Researcher: The target is an AAA family ATPase from Eubacteriales, possibly a single domain of it. What is the site like?

Target sequence: MTIYVSGRQSGKTTFLIRQSADTGAVIVAPTCQMARYIDSMARDLGLQIPPPVTVADWIRGLVRQPKDHDKTYLVDELQMALHQLNVKAATIDKNHEEMVRMFRAKETCCTRCSHRGVCQYKSEYLAAQTAVDEVSVRRPSKDDESIRSIRLHDIPWIEPVELKCTYFRQDTGAIR

Starting minibinder, 69 residues: QDPRPLRIEIVFDPEDGTVTVTVSGGGDSPVVRAFARQEFDYSDSSAFRALREFLDRLLAAYAEYLRQQ

The predicted pose of the binder on its target:
Amino acid sequence: MTIYVSGRQSGKTTFLIRQSADTGAVIVAPTCQMARYIDSMARDLGLQIPPPVTVADWIRGLVRQPKDHDKTYLVDELQMALHQLNVKAATIDKNHEEMVRMFRAKETCCTRCSHRGVCQYKSEYLAAQTAVDEVSVRRPSKDDESIRSIRLHDIPWIEPVELKCTYFRQDTGAIR
Amino acid sequence: QDPRPLRIEIVFDPEDGTVTVTVSGGGDSPVVRAFARQEFDYSDSSAFRALREFLDRLLAAYAEYLRQQ
Repeated sequence: MTIYVSGRQSGKTTFLIRQSADTGAVIVAPTCQMARYIDSMARDLGLQIPPPVTVADWIRGLVRQPKDHDKTYLVDELQMALHQLNVKAATIDKNHEEMVRMFRAKETCCTRCSHRGVCQYKSEYLAAQTAVDEVSVRRPSKDDESIRSIRLHDIPWIEPVELKCTYFRQDTGAIR
Repeated sequence: QDPRPLRIEIVFDPEDGTVTVTVSGGGDSPVVRAFARQEFDYSDSSAFRALREFLDRLLAAYAEYLRQQ
């Protein structure tokens, strides 16, 4: 389970819609209005998702069918869902604080690029960026003679680099 | 002691279908290698092999360079 944290209008709902389309997980929204909005937004993005449910319908369904192992859920606006359930406080074990992540829309030059609406190369660029983020190298351990696999970006004396794109054109447009 | 930092620049050229990796900061001249963009597909573990082997060799060479300083 991952809890994403960011400021308002950071693209968290769009991120959940893409996850729902990819995995078939059901989005849980705080209200019927939000559920309809999410469904409309998925259509505007050209994505097919399972119909979003409200918190009330989600809980009701779990009570009626508690052994449905095939369904997974993505909760939008977790604070509103917890409020509707009368949750006054919650704790997370310090050893599991990695479950809480600061959400950042995948920030690449593509977000600032004038081609971004129609770029035929965007999916390939994003795949290449993922490869750079996940590539690992083998290094001797400092503490013993073992060889360990370490992600490139975790090596402290290698400066992290953004993947550059030669097709990039700076977009000087308004707020996105 | 922290070694001098390496800089890695990675440039995607979609029209050429290449990804160019430049490694600098560990010696006299930058080391440059171009890869086909398919070698940067995370979902294909064979494509990753060439990139990993290149980086492993460079980091081993850089570690040896530091040992001789």

Modeller: The site combines a helical face, a short strand and a long loop, mixing hydrophobic and charged residues. All structures and binding effects here are computed predictions, not experimental findings.

Researcher: What does p.Phe12Glu do to the binder?

Modeller: It is a predicted loss. Phe12, in the binder's first strand, rests against target Glu124, Tyr125 and Leu163 and makes backbone hydrogen bonds with Lys164 and Thr166. The mutant cannot be placed reliably, perhaps because it gives up ring packing and brings an acid near Glu124.

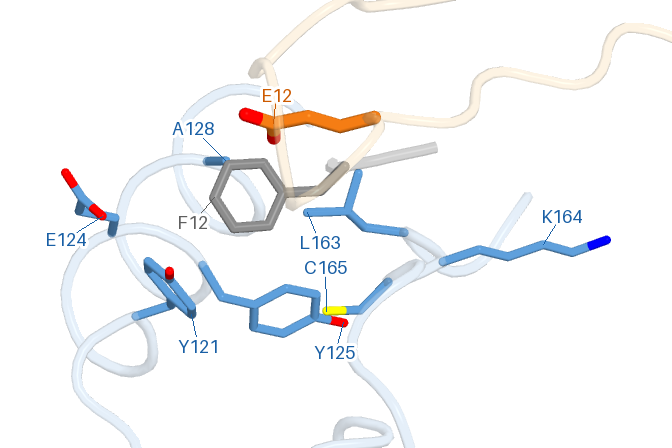
The swap p.Phe12Glu on the earlier pose, with the old side chain gray, the new one orange and target residues, including Glu124, Tyr125 and Leu163, blue. Each close-up shows one of several predicted models, with close polar atoms joined by dashes; a bond that most other predictions lack is treated as absent in the text.

Researcher: And p.Leu51Ile?

Modeller: The prediction is essentially unchanged, so the start remains the running best. Leu51, in the binder's second helix, touches target Val135, while isoleucine makes no lasting contact. That interaction appears dispensable.

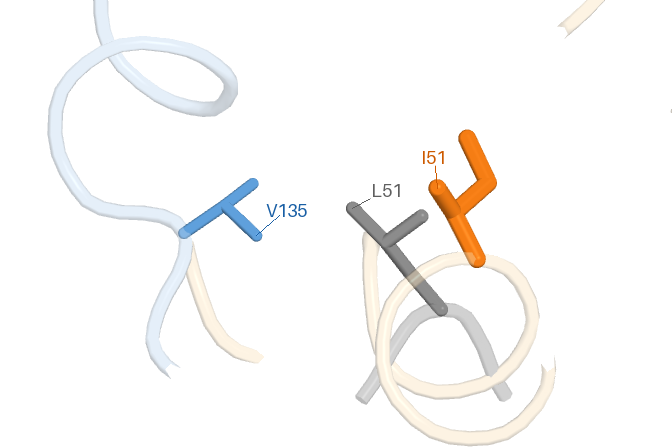
The swap p.Leu51Ile beside target Val135.

Researcher: What about p.Arg7Gln + p.Leu55Lys?

Modeller: The pair is expected to hurt. Binder Arg7, on the first strand, forms a salt bridge with target Glu159, and Leu55, on the second helix, meets target Val135 and Val137. The mutant has no dependable pose. Losing the bridge or putting a charge against the valines could each be responsible.

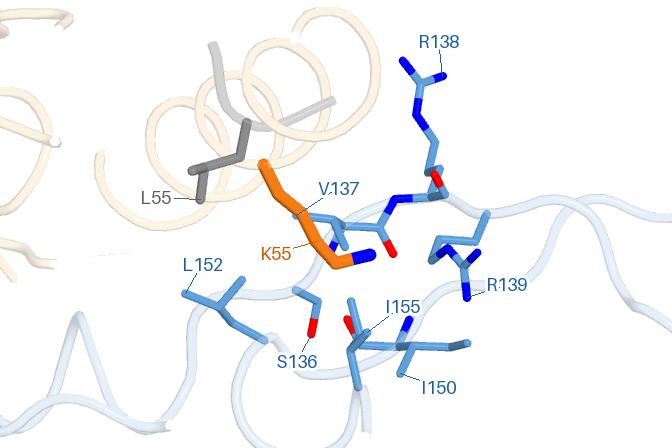
The swap p.Leu55Lys on the earlier pose, near target Val137, Arg138 and Leu152.

Researcher: How does p.Asp56Glu fare?

Modeller: It comes out ahead in the prediction and becomes the running best. On the second helix, Asp56 touches target Val137 and Arg138 and hydrogen-bonds to the Arg138 backbone. The longer glutamate instead meets Val135 and bonds to the Ser136 backbone. The pose shifts: binder Phe12 gains target Cys165 and binder Phe48 gains target Ala127 and Ala128, although binder Ile8 and Leu51 lose some packing. The new seating may explain the gain.

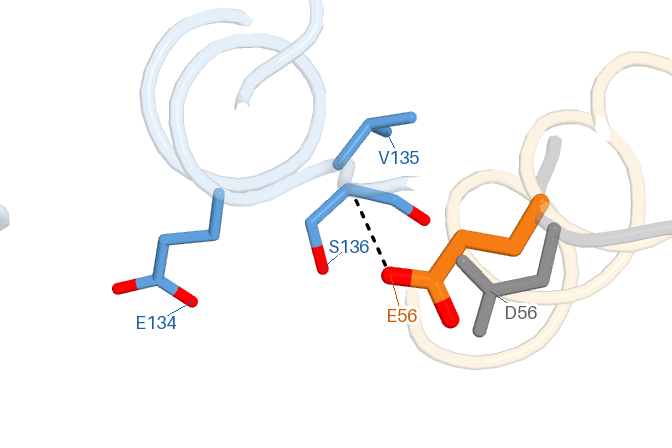
The swap p.Asp56Glu near target Glu134, Val135 and Ser136, with the old binder laid onto the new pose.

Researcher: What happens with p.Phe12His + p.Leu55Phe?

Modeller: A large predicted loss follows. Binder Phe12 lies against target Glu124, Tyr125 and Cys165, and binder Leu55 against target Val135, but the mutant's placement is uncertain. Histidine may be too polar or phenylalanine too bulky; their effects cannot be separated.

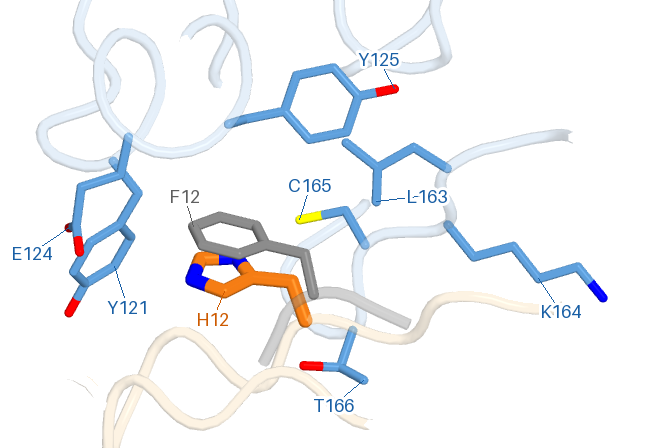
The swap p.Phe12His on the earlier pose, near target Glu124, Tyr125 and Cys165.

Researcher: And p.Arg7His + p.Leu59Asp?

Modeller: This mutant underperforms in silico, with no trustworthy pose. It replaces the arginine paired with target Glu159, along with a second-helix leucine nestled among target Val137, Trp157 and Ile158. Aspartate probably suits that oily patch poorly, though either swap could contribute.

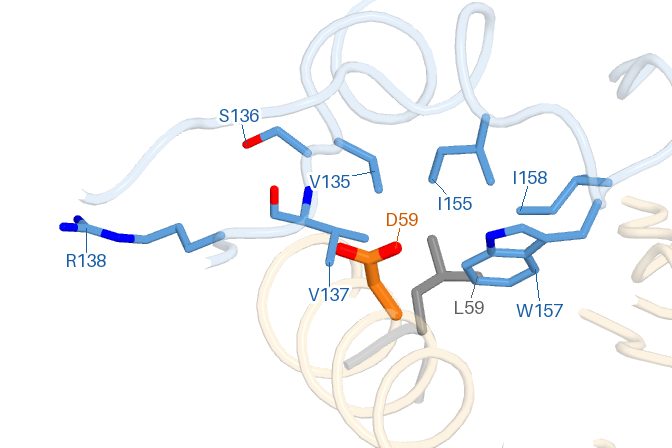
The swap p.Leu59Asp on the earlier pose, near target Val137, Trp157 and Ile158.

Researcher: What of p.Arg7Gln + p.Phe48Met?

Modeller: Together they are expected to reduce affinity. Glutamine only grazes target Glu159, without the salt bridge. On the second helix, Phe48 covers target Ala127, Ala128 and Ala131, whereas methionine keeps just Ala131. A broad ring may cover these small side chains better, but neither swap is isolated.

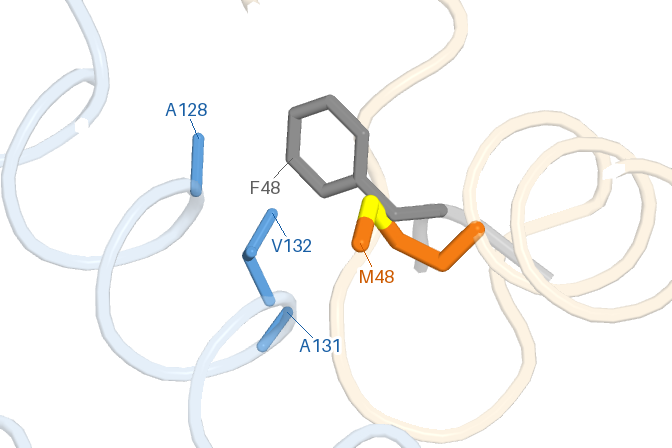
The swap p.Phe48Met near target Ala128, Ala131 and Val132, with the old binder laid onto the new pose.

Researcher: How about p.Ile8Tyr?

Modeller: It comes out far behind in the prediction. Ile8, on the first strand, tucks against target Ile158 and Val161, and the mutant finds no reliable arrangement. A larger ring with a polar tip seems a poor match for this aliphatic surface.

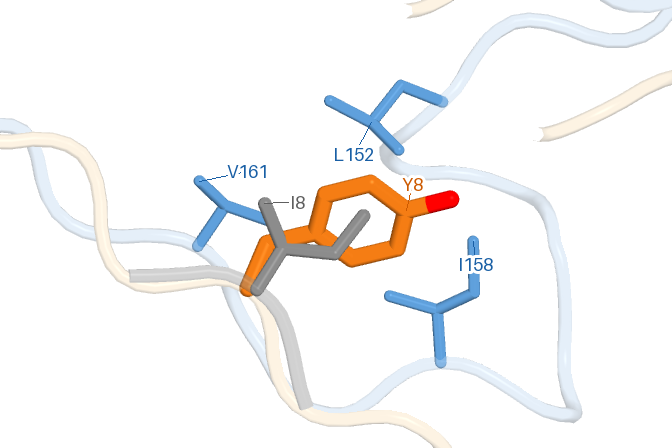
The swap p.Ile8Tyr on the earlier pose, near target Leu152, Ile158 and Val161.

Researcher: What does p.Pro5Arg + p.Val19Ile give?

Modeller: A predicted gain, and both swaps carry forward. Pro5, in a binder loop, simply touches target Glu159. Arginine forms a salt bridge there, lies against Trp157 and hydrogen-bonds to the target backbone at Pro156 and Ile158. On the second strand, Ile19 brushes target Ala128, where valine has no stable contact. Arginine's additions are more conspicuous, but the credit belongs to the pair.

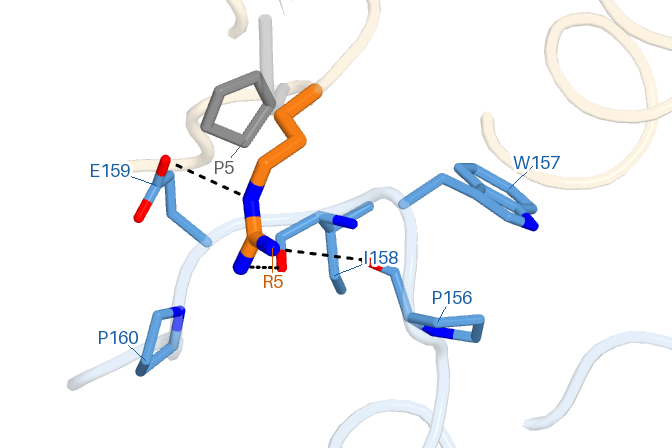
The swap p.Pro5Arg beside target Pro156, Trp157, Ile158 and Glu159.

Researcher: And p.Glu9Gln?

Modeller: It is expected to enhance affinity and joins the running best. Glu9, on the first strand, lies against target Lys164 in a salt bridge, while neutral glutamine hardly reaches it. Binder Arg52 also loses target Glu134. These contacts do not explain the improvement.

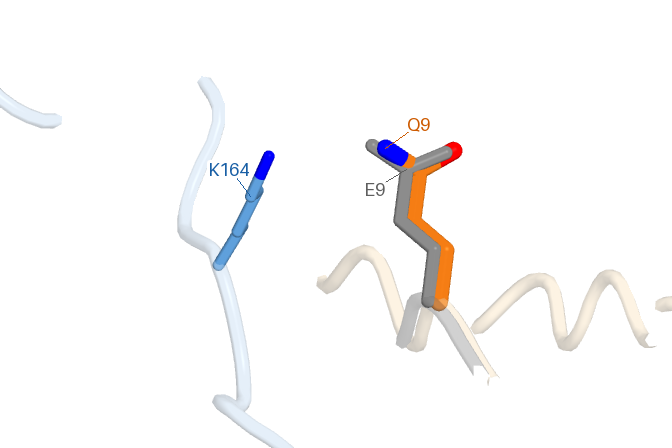
The swap p.Glu9Gln beside target Lys164.

Researcher: What about p.Arg4Leu?

Modeller: It comes out level in the prediction and is not kept. Either side chain at this binder loop position only skims target Trp157, so little seems to depend on it.

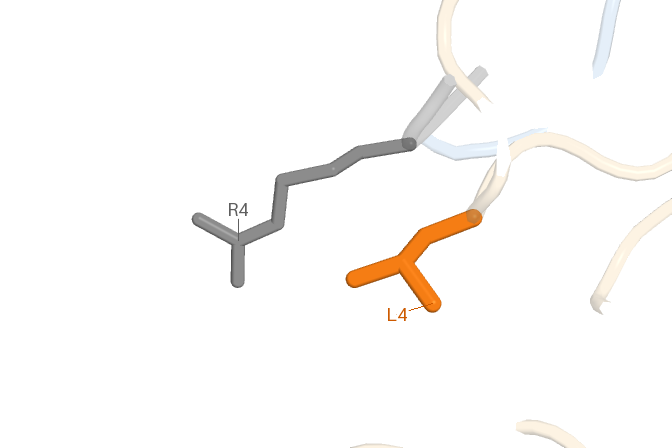
The swap p.Arg4Leu, with no target residue close enough to draw.

Researcher: How does p.Gly17Arg + p.Phe54Tyr fare?

Modeller: It outperforms the running best in silico and takes its place. Neither position, on the binder's second strand and second helix respectively, has a persistent target contact before or after. Binder Arg52 regains target Glu134, while the losses include binder Arg5's bond to target Ile158 and binder Arg37's salt bridge with target Glu124. The reason for the gain is unclear.

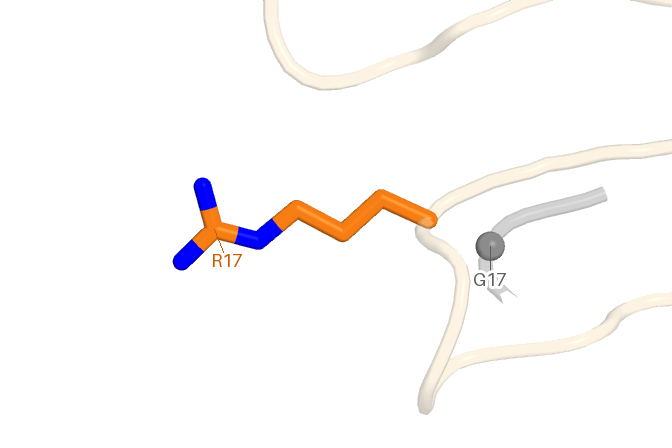
The swap p.Gly17Arg, with the old binder laid onto the new pose and no target residue near enough to draw.

Researcher: And p.Ala34Glu?

Modeller: No real change is predicted, and the running best stays. Neither residue at this first-helix position engages the target steadily. Binder Arg5 recovers its bond to the target's Ile158 backbone, without evident benefit.

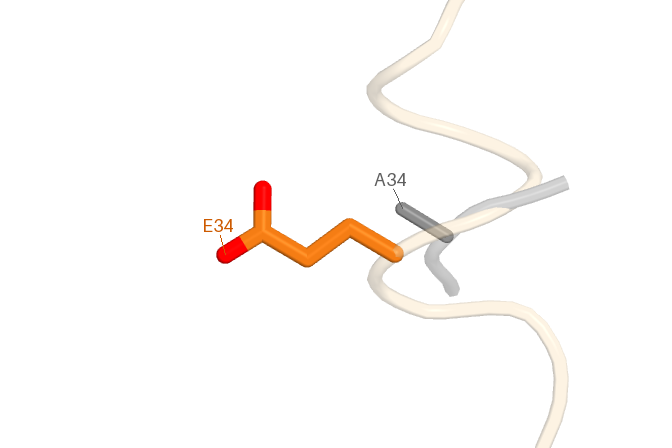
The swap p.Ala34Glu, with no target residue within drawing range.

Researcher: What happens with p.Ile8Tyr + p.Arg49Asp?

Modeller: They are expected to hurt badly. Tyrosine meets target Leu152 and Val161 in place of isoleucine's contact with Ile158. On the second helix, aspartate loses arginine's faint touch on target Arg43. Since p.Ile8Tyr alone is also a large predicted loss, it is the likelier cause, even though the ring finds contacts here.

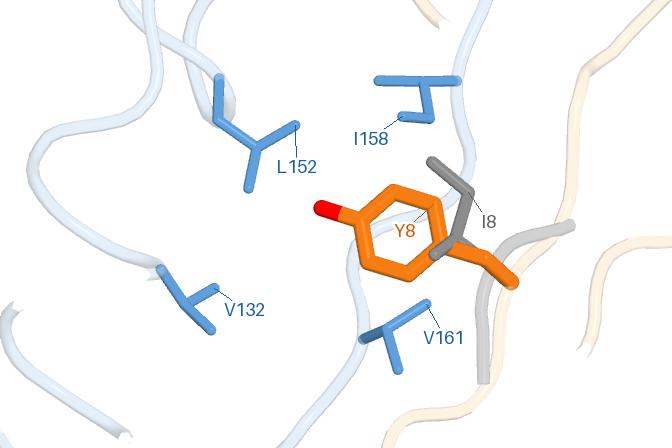
The swap p.Ile8Tyr among target Val132, Leu152, Ile158 and Val161.

Researcher: What does p.Arg5Gln do?

Modeller: It roughly ties in silico, so arginine stays. Glutamine keeps the hydrogen bond to the target's Pro156 backbone and the contact with Trp157, but drops Glu159. A positive charge appears unnecessary here in the running best.

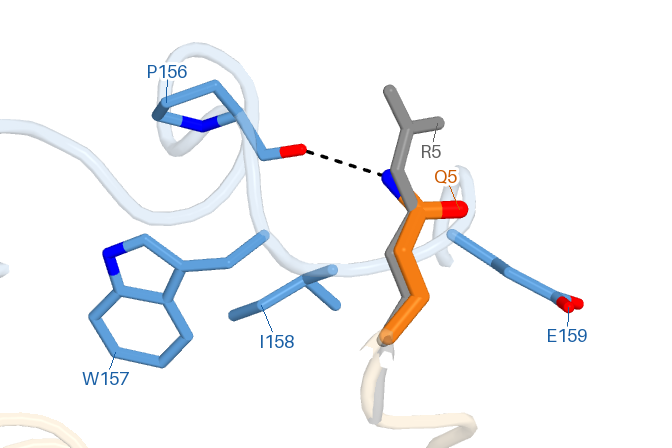
The swap p.Arg5Gln beside target Pro156, Trp157 and Glu159.

Researcher: And p.Pro14Glu + p.Leu51Glu?

Modeller: The mutant comes out behind in the prediction. Pro14, in a binder loop, sits against target Tyr121, Cys165 and Tyr167. Glutamate loses Cys165 but adds hydrogen bonds to Thr166 and the Tyr167 backbone. Binder residue 51 makes only glancing contact with target Ala128, Ala131 and Val132 either way. Placing a charge in those nonpolar surroundings, or losing proline's rigidity, may outweigh the new bonds.

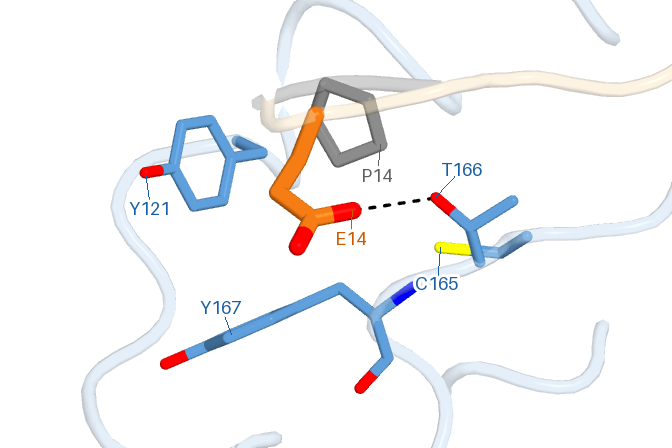
The swap p.Pro14Glu near target Tyr121, Cys165, Thr166 and Tyr167.

Researcher: Which design is best overall?

Modeller: The one carrying p.Pro5Arg + p.Glu9Gln + p.Gly17Arg + p.Val19Ile + p.Phe54Tyr + p.Asp56Glu. It comes out far ahead of the start in the prediction, with a confidently modelled interface.

Its sequence: QDPRRLRIQIVFDPEDRTITVTVSGGGDSPVVRAFARQEFDYSDSSAFRALREYLERLLAAYAEYLRQQ

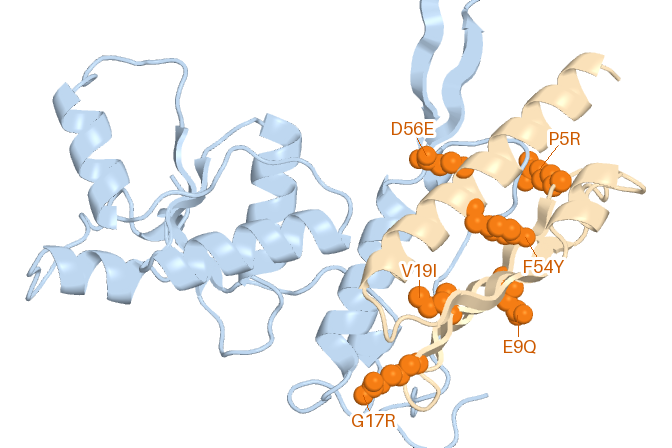
The final complex, with the target pale blue, the binder pale orange and side chains that differ from the start as orange spheres.

Researcher: So what does this target want from a binder?

Modeller: The predictions favor a strand whose backbone pairs with the target's long loop, through binder Leu6, Ile10 and Phe12. They prefer a compact aliphatic residue at position 8, against target Ile158, and phenylalanine at 12, against target Tyr125 and Leu163. Position 5 accepts arginine or glutamine, each donating a hydrogen bond to the target backbone, and glutamine beats glutamate at 9.

Along the second helix, they favor glutamate at 56, reaching the backbone of target Ser136, and a hydrophobic face: binder Phe48 on the target's alanines, Leu55 on target Val135, and Leu59, Tyr62 and Leu66 around target Trp157.

The clearest things to avoid are tyrosine at 8 and glutamate at 12. Charges at 14, 51, 55 or 59, and replacements for binder Arg7 or Phe48, also accompany predicted losses, though only in paired swaps.